# Side-chain changes in a minibinder designed against Nocardia YjhB

The target was the ADP-ribose pyrophosphatase YjhB (NUDIX family) from Nocardia.

Target sequence: MSEQHFRAHALLIRAGKVLLHRVPDRGDVWEIPGGSVAPDETPAEVARREVTAETGLDVLVADELTHFVDSAGDTHTITFGCFENEVHPEADPTPADFQWMSYEQATHLPLAWHVRKTLEHADALGMLS

Starting binder sequence: SFEELSKEEKEKVIQKIIVKGWKLLQKIQEDMKKAGFSEEERRATRKRISREIYKLYKELRAL

In silico complex, binder last:
């Protein structure tokens, strides 16, 4: 029997920029917050939890942007649009290992494959600058 | 007026509008659940309204 695995991620958008972090352990690719979804969780709950755990930011999880399934059909990668609940230009608790990037800046980075595809979709929706 | 704002100022105003839209959708989802709407009905409503929010976001950023 095939076991299904879910991962949930959050594309956090602030004023048209996206929050990315570099993951040295994986060949310096840039990623978005996320994690594995346990059977008793929803992907949206995981996305919200992982953003807050990784960044300390208080966020709202919007609807699903992308849902990819690997070629074996076993692993699902789901990404939600995400926004800070309050826009505070003077307050920036963003950890130093995270960067806010425009779409143009992000496209020049070595991105995880699901991140690149999700950014292309979000840009097509008019969400990025 | 909105057109006189800098690009950065415009984006902040747009984000405030969009966040209010998403918060309203969350409230609608909660109210529908309390009213006994099925998961299918709630999902359909969420998808429809989400599309309108994204469309509004795109339109506002084009101004």
């Amino acid at each position: 029997m095939s076991e299904q695995h879910f991962r949930a991620h959050a594309l956090l958008i602030r004023a048209g920029k996206v929050l990315l972090h570099r993951v040295p352990d994986r060949g310096d690719v840039w990623e978005i917050p996320g994690g594995s979804v346990a059977p008793d969780e929803t992907p949206a709950e995981v996305a919200r939890r992982e953003v807050t755990a990784e960044t300390g930011l208080d966020v709202l999880v919007a609807d699903e942007l992308t849902h990819f399934v690997d070629s074996a059909g076993d692993t699902h990668t789901i990404t939600f649009g995400c926004f800070e609940n309050e826009v505070h230009p003077e307050a920036d608790p963003t950890p130093a290992d995270f960067q806010w990037m425009s779409y143009e800046q992000a496209t020049h980075l070595p991105l995880a494959w699901h991140v690149r595809k999700t950014l292309e979709h979000a840009d097509a929706l008019g969400m990025l600058s | 007026s909105f057109e006189e704002l800098s690009k950065e100022e415009k984006e902040k105003v747009i984000q405030k509008i969009i966040v209010k839209g998403w918060k309203l959708l969350q409230k609608i989802q909660e109210d529908m659940k309390k009213a006994g709407f099925s998961e299918e009905e709630r999902r359909a409503t969420r998808k429809r309204i989400s599309r309108e929010i994204y469309k509004l976001y795109k339109e506002l950023r084009a101004l």

Nothing was measured in the laboratory: every structure and every effect came from a computational prediction of the interface.

## E11V, Q15E and Q26E

The variant combining E11V, Q15E and Q26E in helix 1 ranked worse than its parent, the starting design, and was dropped. Binder E11, Q15 and Q26 had rested against target A15, V87 and L60, respectively. The variant could not be placed reliably on the target, and no single change could be blamed.

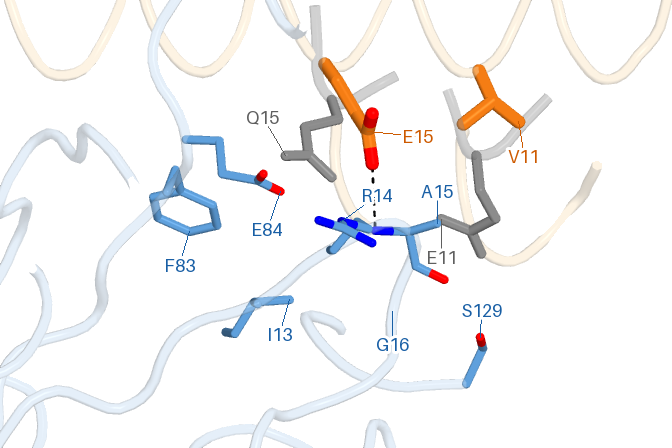
Q15E and E11V near target A15, F83 and E84, with old side chains gray, new ones orange and target residues blue. Only one of the repeated predictions is pictured each time, with dashes for its possible hydrogen bonds; the discussion ignores those that don't recur across predictions.

## K58F

K58F, in helix 2, was expected to hurt binding and was not kept. The lysine had lain against target loop residue G126, whereas the phenylalanine variant had no dependable binding geometry. A glycine may have offered too little surface for a rigid ring.

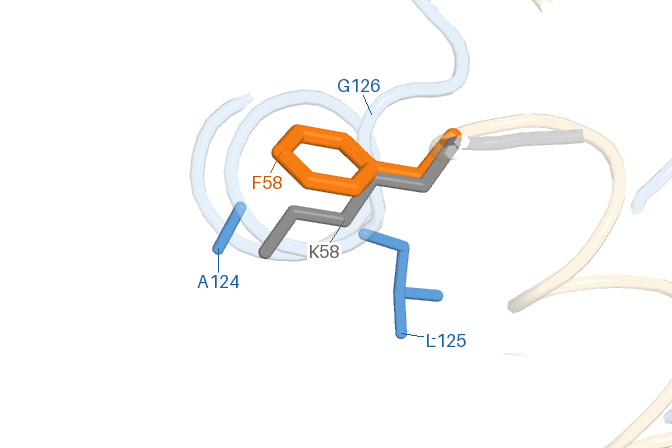
K58F laid onto the parent's pose, beside target A124, L125 and G126.

## E11Y, K58W and R61Q

With E11Y, K58W and R61Q, computed binding fell sharply, and the parent was retained. Binder E11 had touched target A15 and K58 had touched target G126, while R61 only grazed the target's C-terminal tail and G16. The new complex was too uncertain to interpret, although the loss echoed the previous aromatic change at position 58.

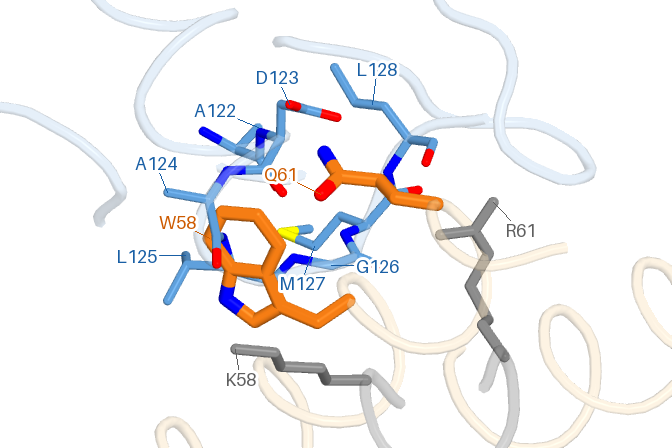
R61Q and K58W laid onto the parent's pose, along target residues A122 to L128.

## Y54N

Y54N, in helix 2, was predicted to be strongly deleterious and was discarded. The tyrosine had leaned on a hydrophobic patch formed by target L65, L125 and M127. No trustworthy placement emerged with asparagine, which was probably too short and polar to cover this surface.

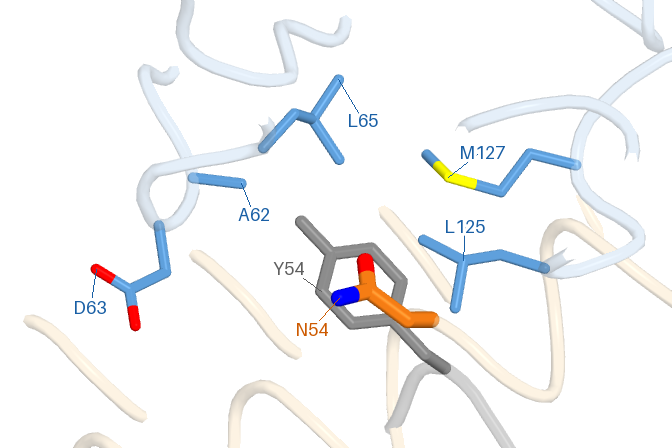
Y54N laid onto the parent's pose, near target D63, L65, L125 and M127.

## Y57F

The helix 2 variant Y57F ranked better and became the parent. Tyrosine had contacted target M127; phenylalanine kept that contact and added target F83 and G126. Removing the hydroxyl plausibly let the ring settle into a largely nonpolar site. Elsewhere, binder K58 and R61 gained hydrogen bonds to the backbone of target A124 and M127, respectively, while packing was lost between binder I18 and target F83, and between binder R46 and S50 and target D63.

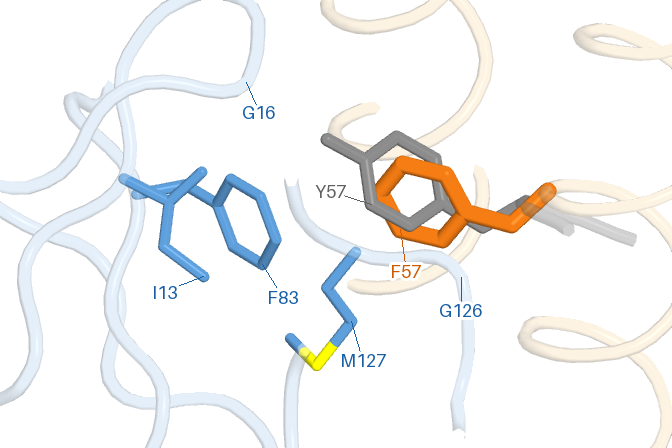
Y57F among target I13, F83, G126 and M127.

## E11A and R61Q

Together, E11A and R61Q lowered computed binding greatly, so neither was kept. In the parent, E11 met target A15, and R61 hydrogen-bonded to the backbone of target G126 and M127. The shorter, neutral glutamine may have failed to maintain those bonds, but the variant's position was uncertain and E11A could also have contributed.

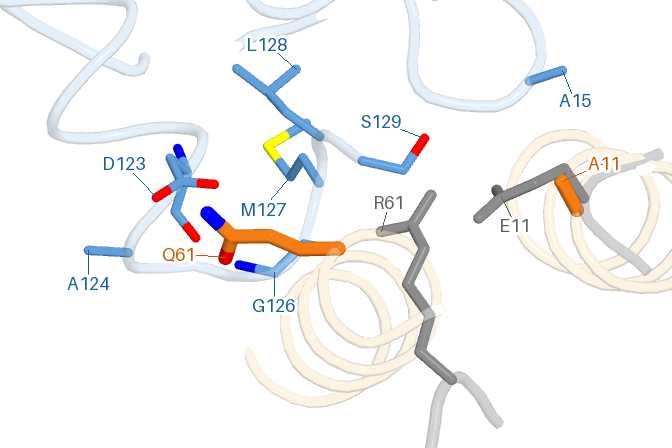
R61Q and E11A laid onto the parent's pose, with target A15, G126 and M127.

## K23D and Q26L

The helix 1 pair K23D and Q26L ranked far worse and was set aside. Both original side chains had contacted target L60, and K23 had also donated a hydrogen bond to the backbone of target N85. Aspartate lacks lysine's reach and donor group, a possible cause that could not be checked without a credible model of the complex.

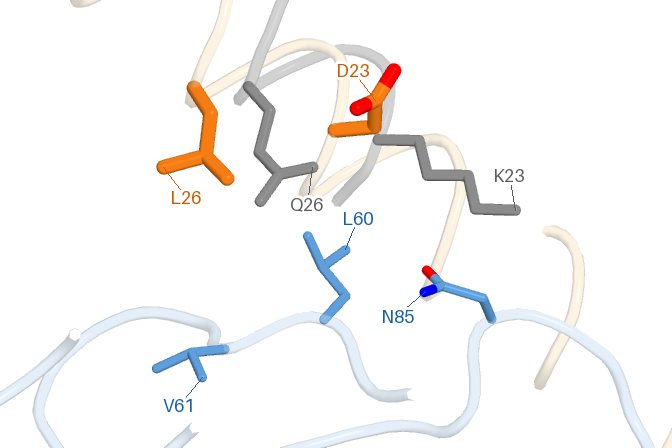
Q26L and K23D near target L60, V61 and N85.

## Q26V, F57Y and R61F

Combining Q26V, F57Y and R61F was expected to hurt severely, and the parent stood. The changes shortened a neighbour of target L60, restored the less favored hydroxyl beside target M127, and removed the group that hydrogen-bonded to the backbone of target G126 and M127. Any of these could have mattered, and the new contacts remained unresolved.

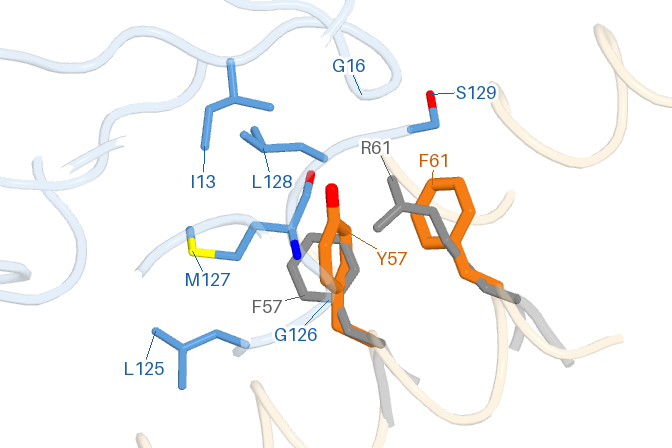
F57Y and R61F laid onto the parent's pose, near target G16, G126, M127 and S129.

## E11Y, V19K and R61A

E11Y, V19K and R61A were jointly predicted to be highly deleterious and were not adopted. Binder E11 had adjoined target A15, V19 had sat against target F83, and R61 had bonded to the backbone of the target's tail. No reliable arrangement was found, perhaps because lysine brought a charge to a hydrophobic contact or because alanine could not replace the arginine's bonds.

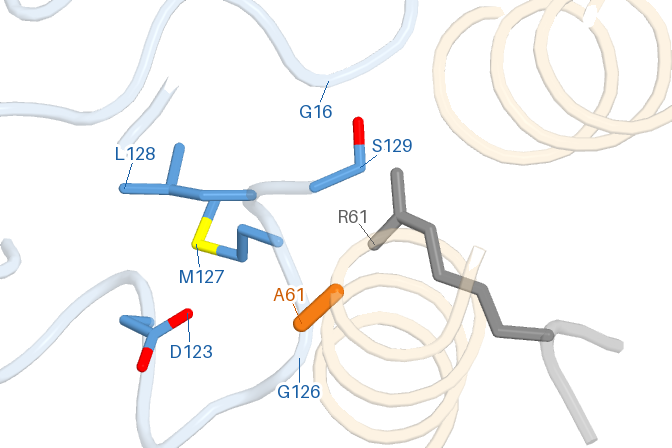
R61A laid onto the parent's pose, beside target G126, M127, L128 and S129.

## E11V, Q15N and W22F

After E11V, Q15N and W22F, computed binding dropped steeply, and the variant was rejected. In the parent, E11 touched target A15, while Q15 bonded to that residue's backbone and contacted target R14 and F83. Binder W22 spanned target strand residues L60, A62, D63 and F83. The shorter replacements may have loosened helix 1, though their contacts could not be established.

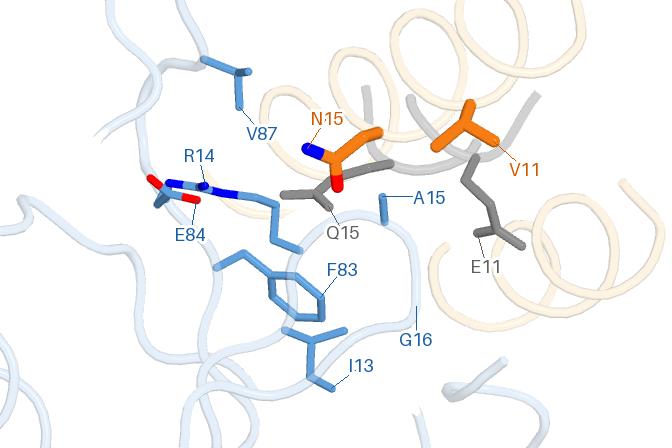
Q15N and E11V near target R14, A15 and F83.

## W22Y and Y54R

The combination of W22Y and Y54R was predicted to be beneficial, and both were carried forward. Y22 preserved the tryptophan's contacts with target L60, A62, D63 and F83 and added a hydrogen bond to D63. At binder position 54, a salt bridge replaced the tyrosine's hydrogen bond to target D63, and contact remained with target L125 but not M127. Unlike asparagine, arginine was apparently long enough to reach the hydrophobic patch while also pairing with the acid.

Binder I18 regained target F83, and binder K58 lost its contacts with target A124 and L125. Neither change was tested alone, so the gain belonged to the pair.

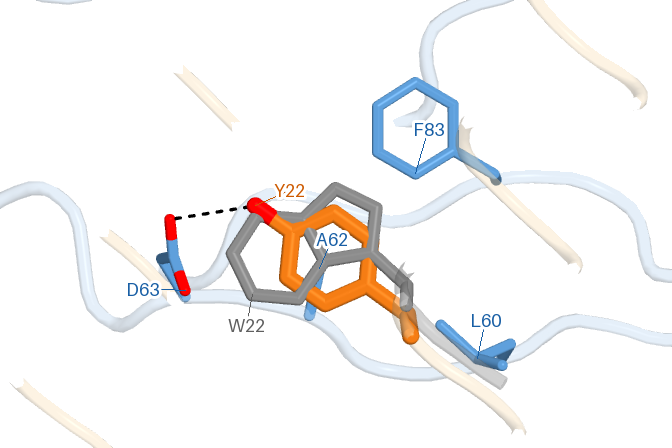
W22Y with target L60, A62, D63 and F83.

## Q15H

With Q15H in helix 1, computed binding went up, giving a new parent. Glutamine had touched target F83 and hydrogen-bonded to the backbone of target A15. Histidine bonded instead to the backbone of target E84 and nestled against F83, E84 and V87. Its flat, polar ring seemed to suit this mix of nonpolar side chains and accessible backbone. The gain came although binder V19 lost target F83 and binder R61 lost its bonds to target G126 and M127.

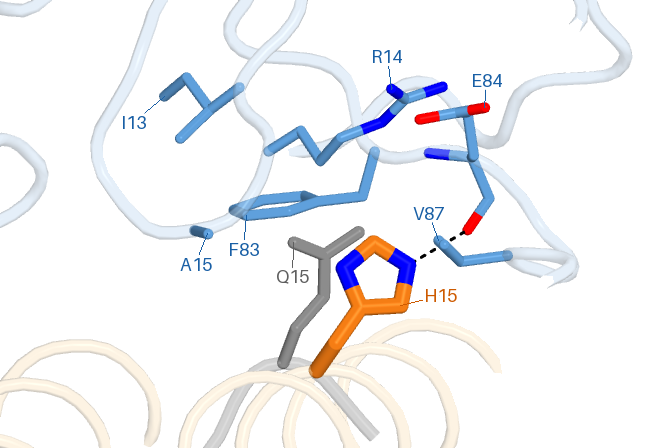
Q15H among target A15, F83, E84 and V87.

## S50R

S50R, in helix 2, ranked worse and was not retained. The serine's hydrogen bond to target D63 gave way to a salt bridge and packing with the same residue. Binder R61 recovered a bond to the backbone of target M127, while H15 lost its packing against target E84. These contacts did not clearly explain the decline. Possibly, an arginine between binder R46 and R54 crowded too much positive charge onto one helical face.

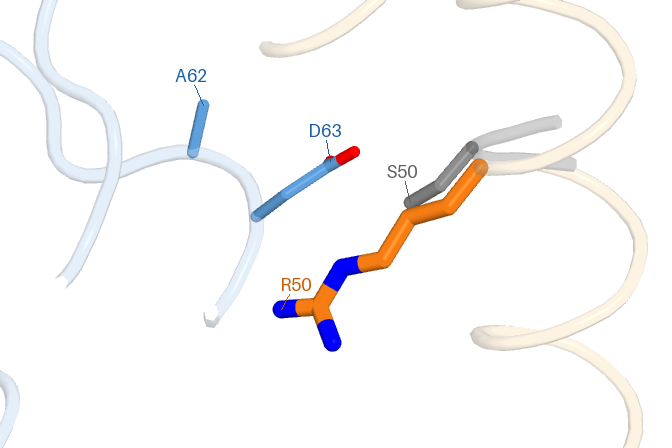
S50R beside target A62 and D63.

## Y22K, R46E and F57S

Introducing Y22K, R46E and F57S cut computed binding drastically, and the parent was kept. Binder Y22 had covered the target's strands, R46 had bonded to the backbone of target A62, and F57 had bridged target F83 and M127. The binder now lay differently, and none of the replacements held a stable contact. Losing both rings probably removed hydrophobic anchors, and glutamate may have been repelled by target D63.

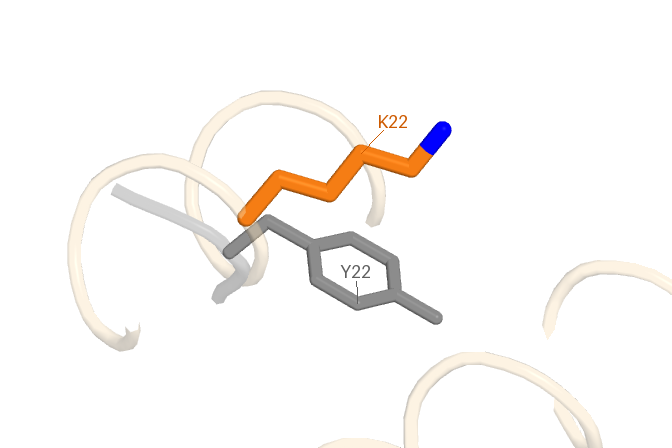
Y22K with the parent laid onto the new pose, where no target residue was close enough to draw.

## E11Q, K23L and R46M

The variant bearing E11Q, K23L and R46M ranked far below the parent and went no further. The original residues had engaged target A15, L60 and the A62 backbone, respectively. Methionine could not supply the arginine's hydrogen bond, but the binder's placement was too doubtful to identify a cause.

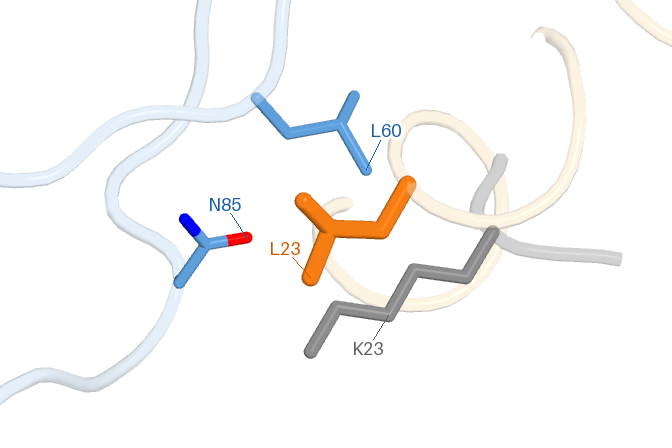
K23L laid onto the parent's pose, near target L60 and N85.

## S50R and R61N

Pairing S50R with R61N was expected to hurt greatly, and the parent stayed in place. R50 lay against target D63 without the serine's hydrogen bond. N61 made no lasting contact, whereas R61 had bonded to target S129, and binder F57 lost touch with target F83. Helix 2 thus appeared less well seated.

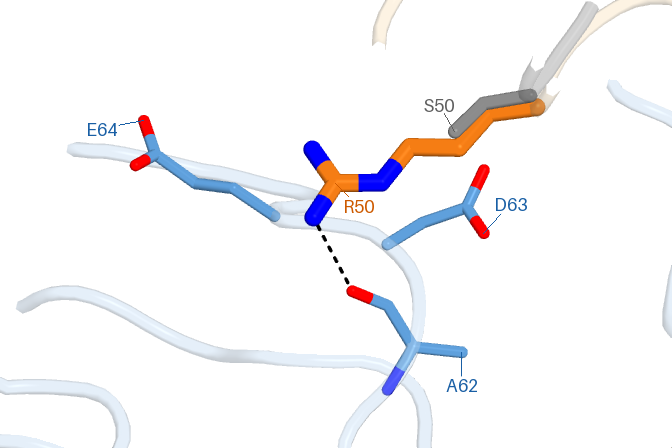
S50R near target A62, D63 and E64.

## R46Y, S50R and R61N

Together, R46Y, S50R and R61N were expected to help, and all were kept. Y46 exchanged the arginine's bond to the backbone of target A62 for a hydrogen bond and close contact with target D63, which R50 only brushed. N61 hydrogen-bonded to the backbone of target G126 and L128 and rested against S129. Binder K23 and Q26 gained bonds to target N85 and the V61 backbone, respectively, and binder L60 reached target A15. Packing was lost between binder H15 and target E84, and between binder I18 and target F83.

Only R46Y distinguished this variant from the preceding one, so it accounted for the recovery in that background. It may have relieved the crowding of arginines and let helix 2 settle. Whether S50R or R61N added anything was not isolated.

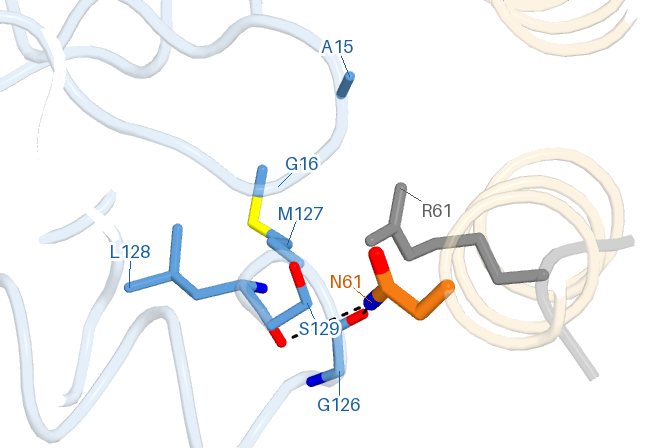
R61N beside target G126, M127, L128 and S129.

## The final design and what the target favored

The best design carried Q15H, W22Y, R46Y, S50R, Y54R, Y57F and R61N. It ranked far better than the start, with a confidently predicted interface.

Final binder sequence: SFEELSKEEKEKVIHKIIVKGYKLLQKIQEDMKKAGFSEEERRATYKRIRREIRKLFKELNAL

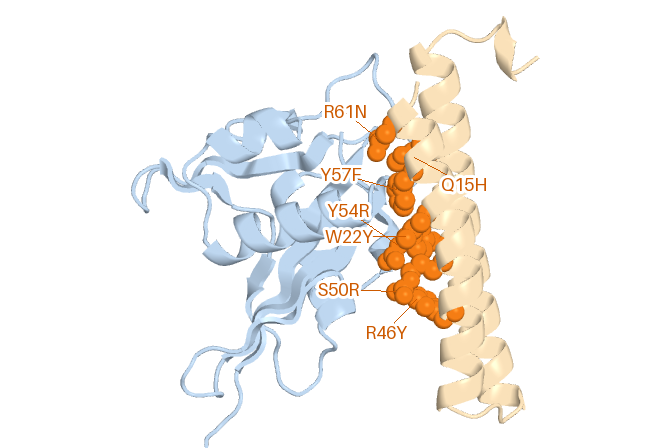
The final complex, with the target pale blue, the binder pale orange and side chains differing from the start as orange spheres.

The predictions favored rings around target F83: histidine at binder position 15, which also bonded to the target backbone, tyrosine at 22 across the strands, and phenylalanine at 57 against target M127. Target D63 was the polar hub, best served by hydrogen bonds from binder Y22 and Y46 and a salt bridge from R54, whose long chain also reached target L125. At the edges, the best design kept E11, K23 and Q26, which were only ever changed in combinations, and a hydrogen-bonding residue at 61 facing the target's tail. Asparagine served there only alongside Y46.

The predictions disfavored a short polar residue at binder position 54, an aromatic at 58, a ring hydroxyl at 57, and arginine at 50 while both 46 and 54 were arginines. Combinations that removed the rings at 22 and 57, or put a charge at 19 or an acid at 23, also fared poorly.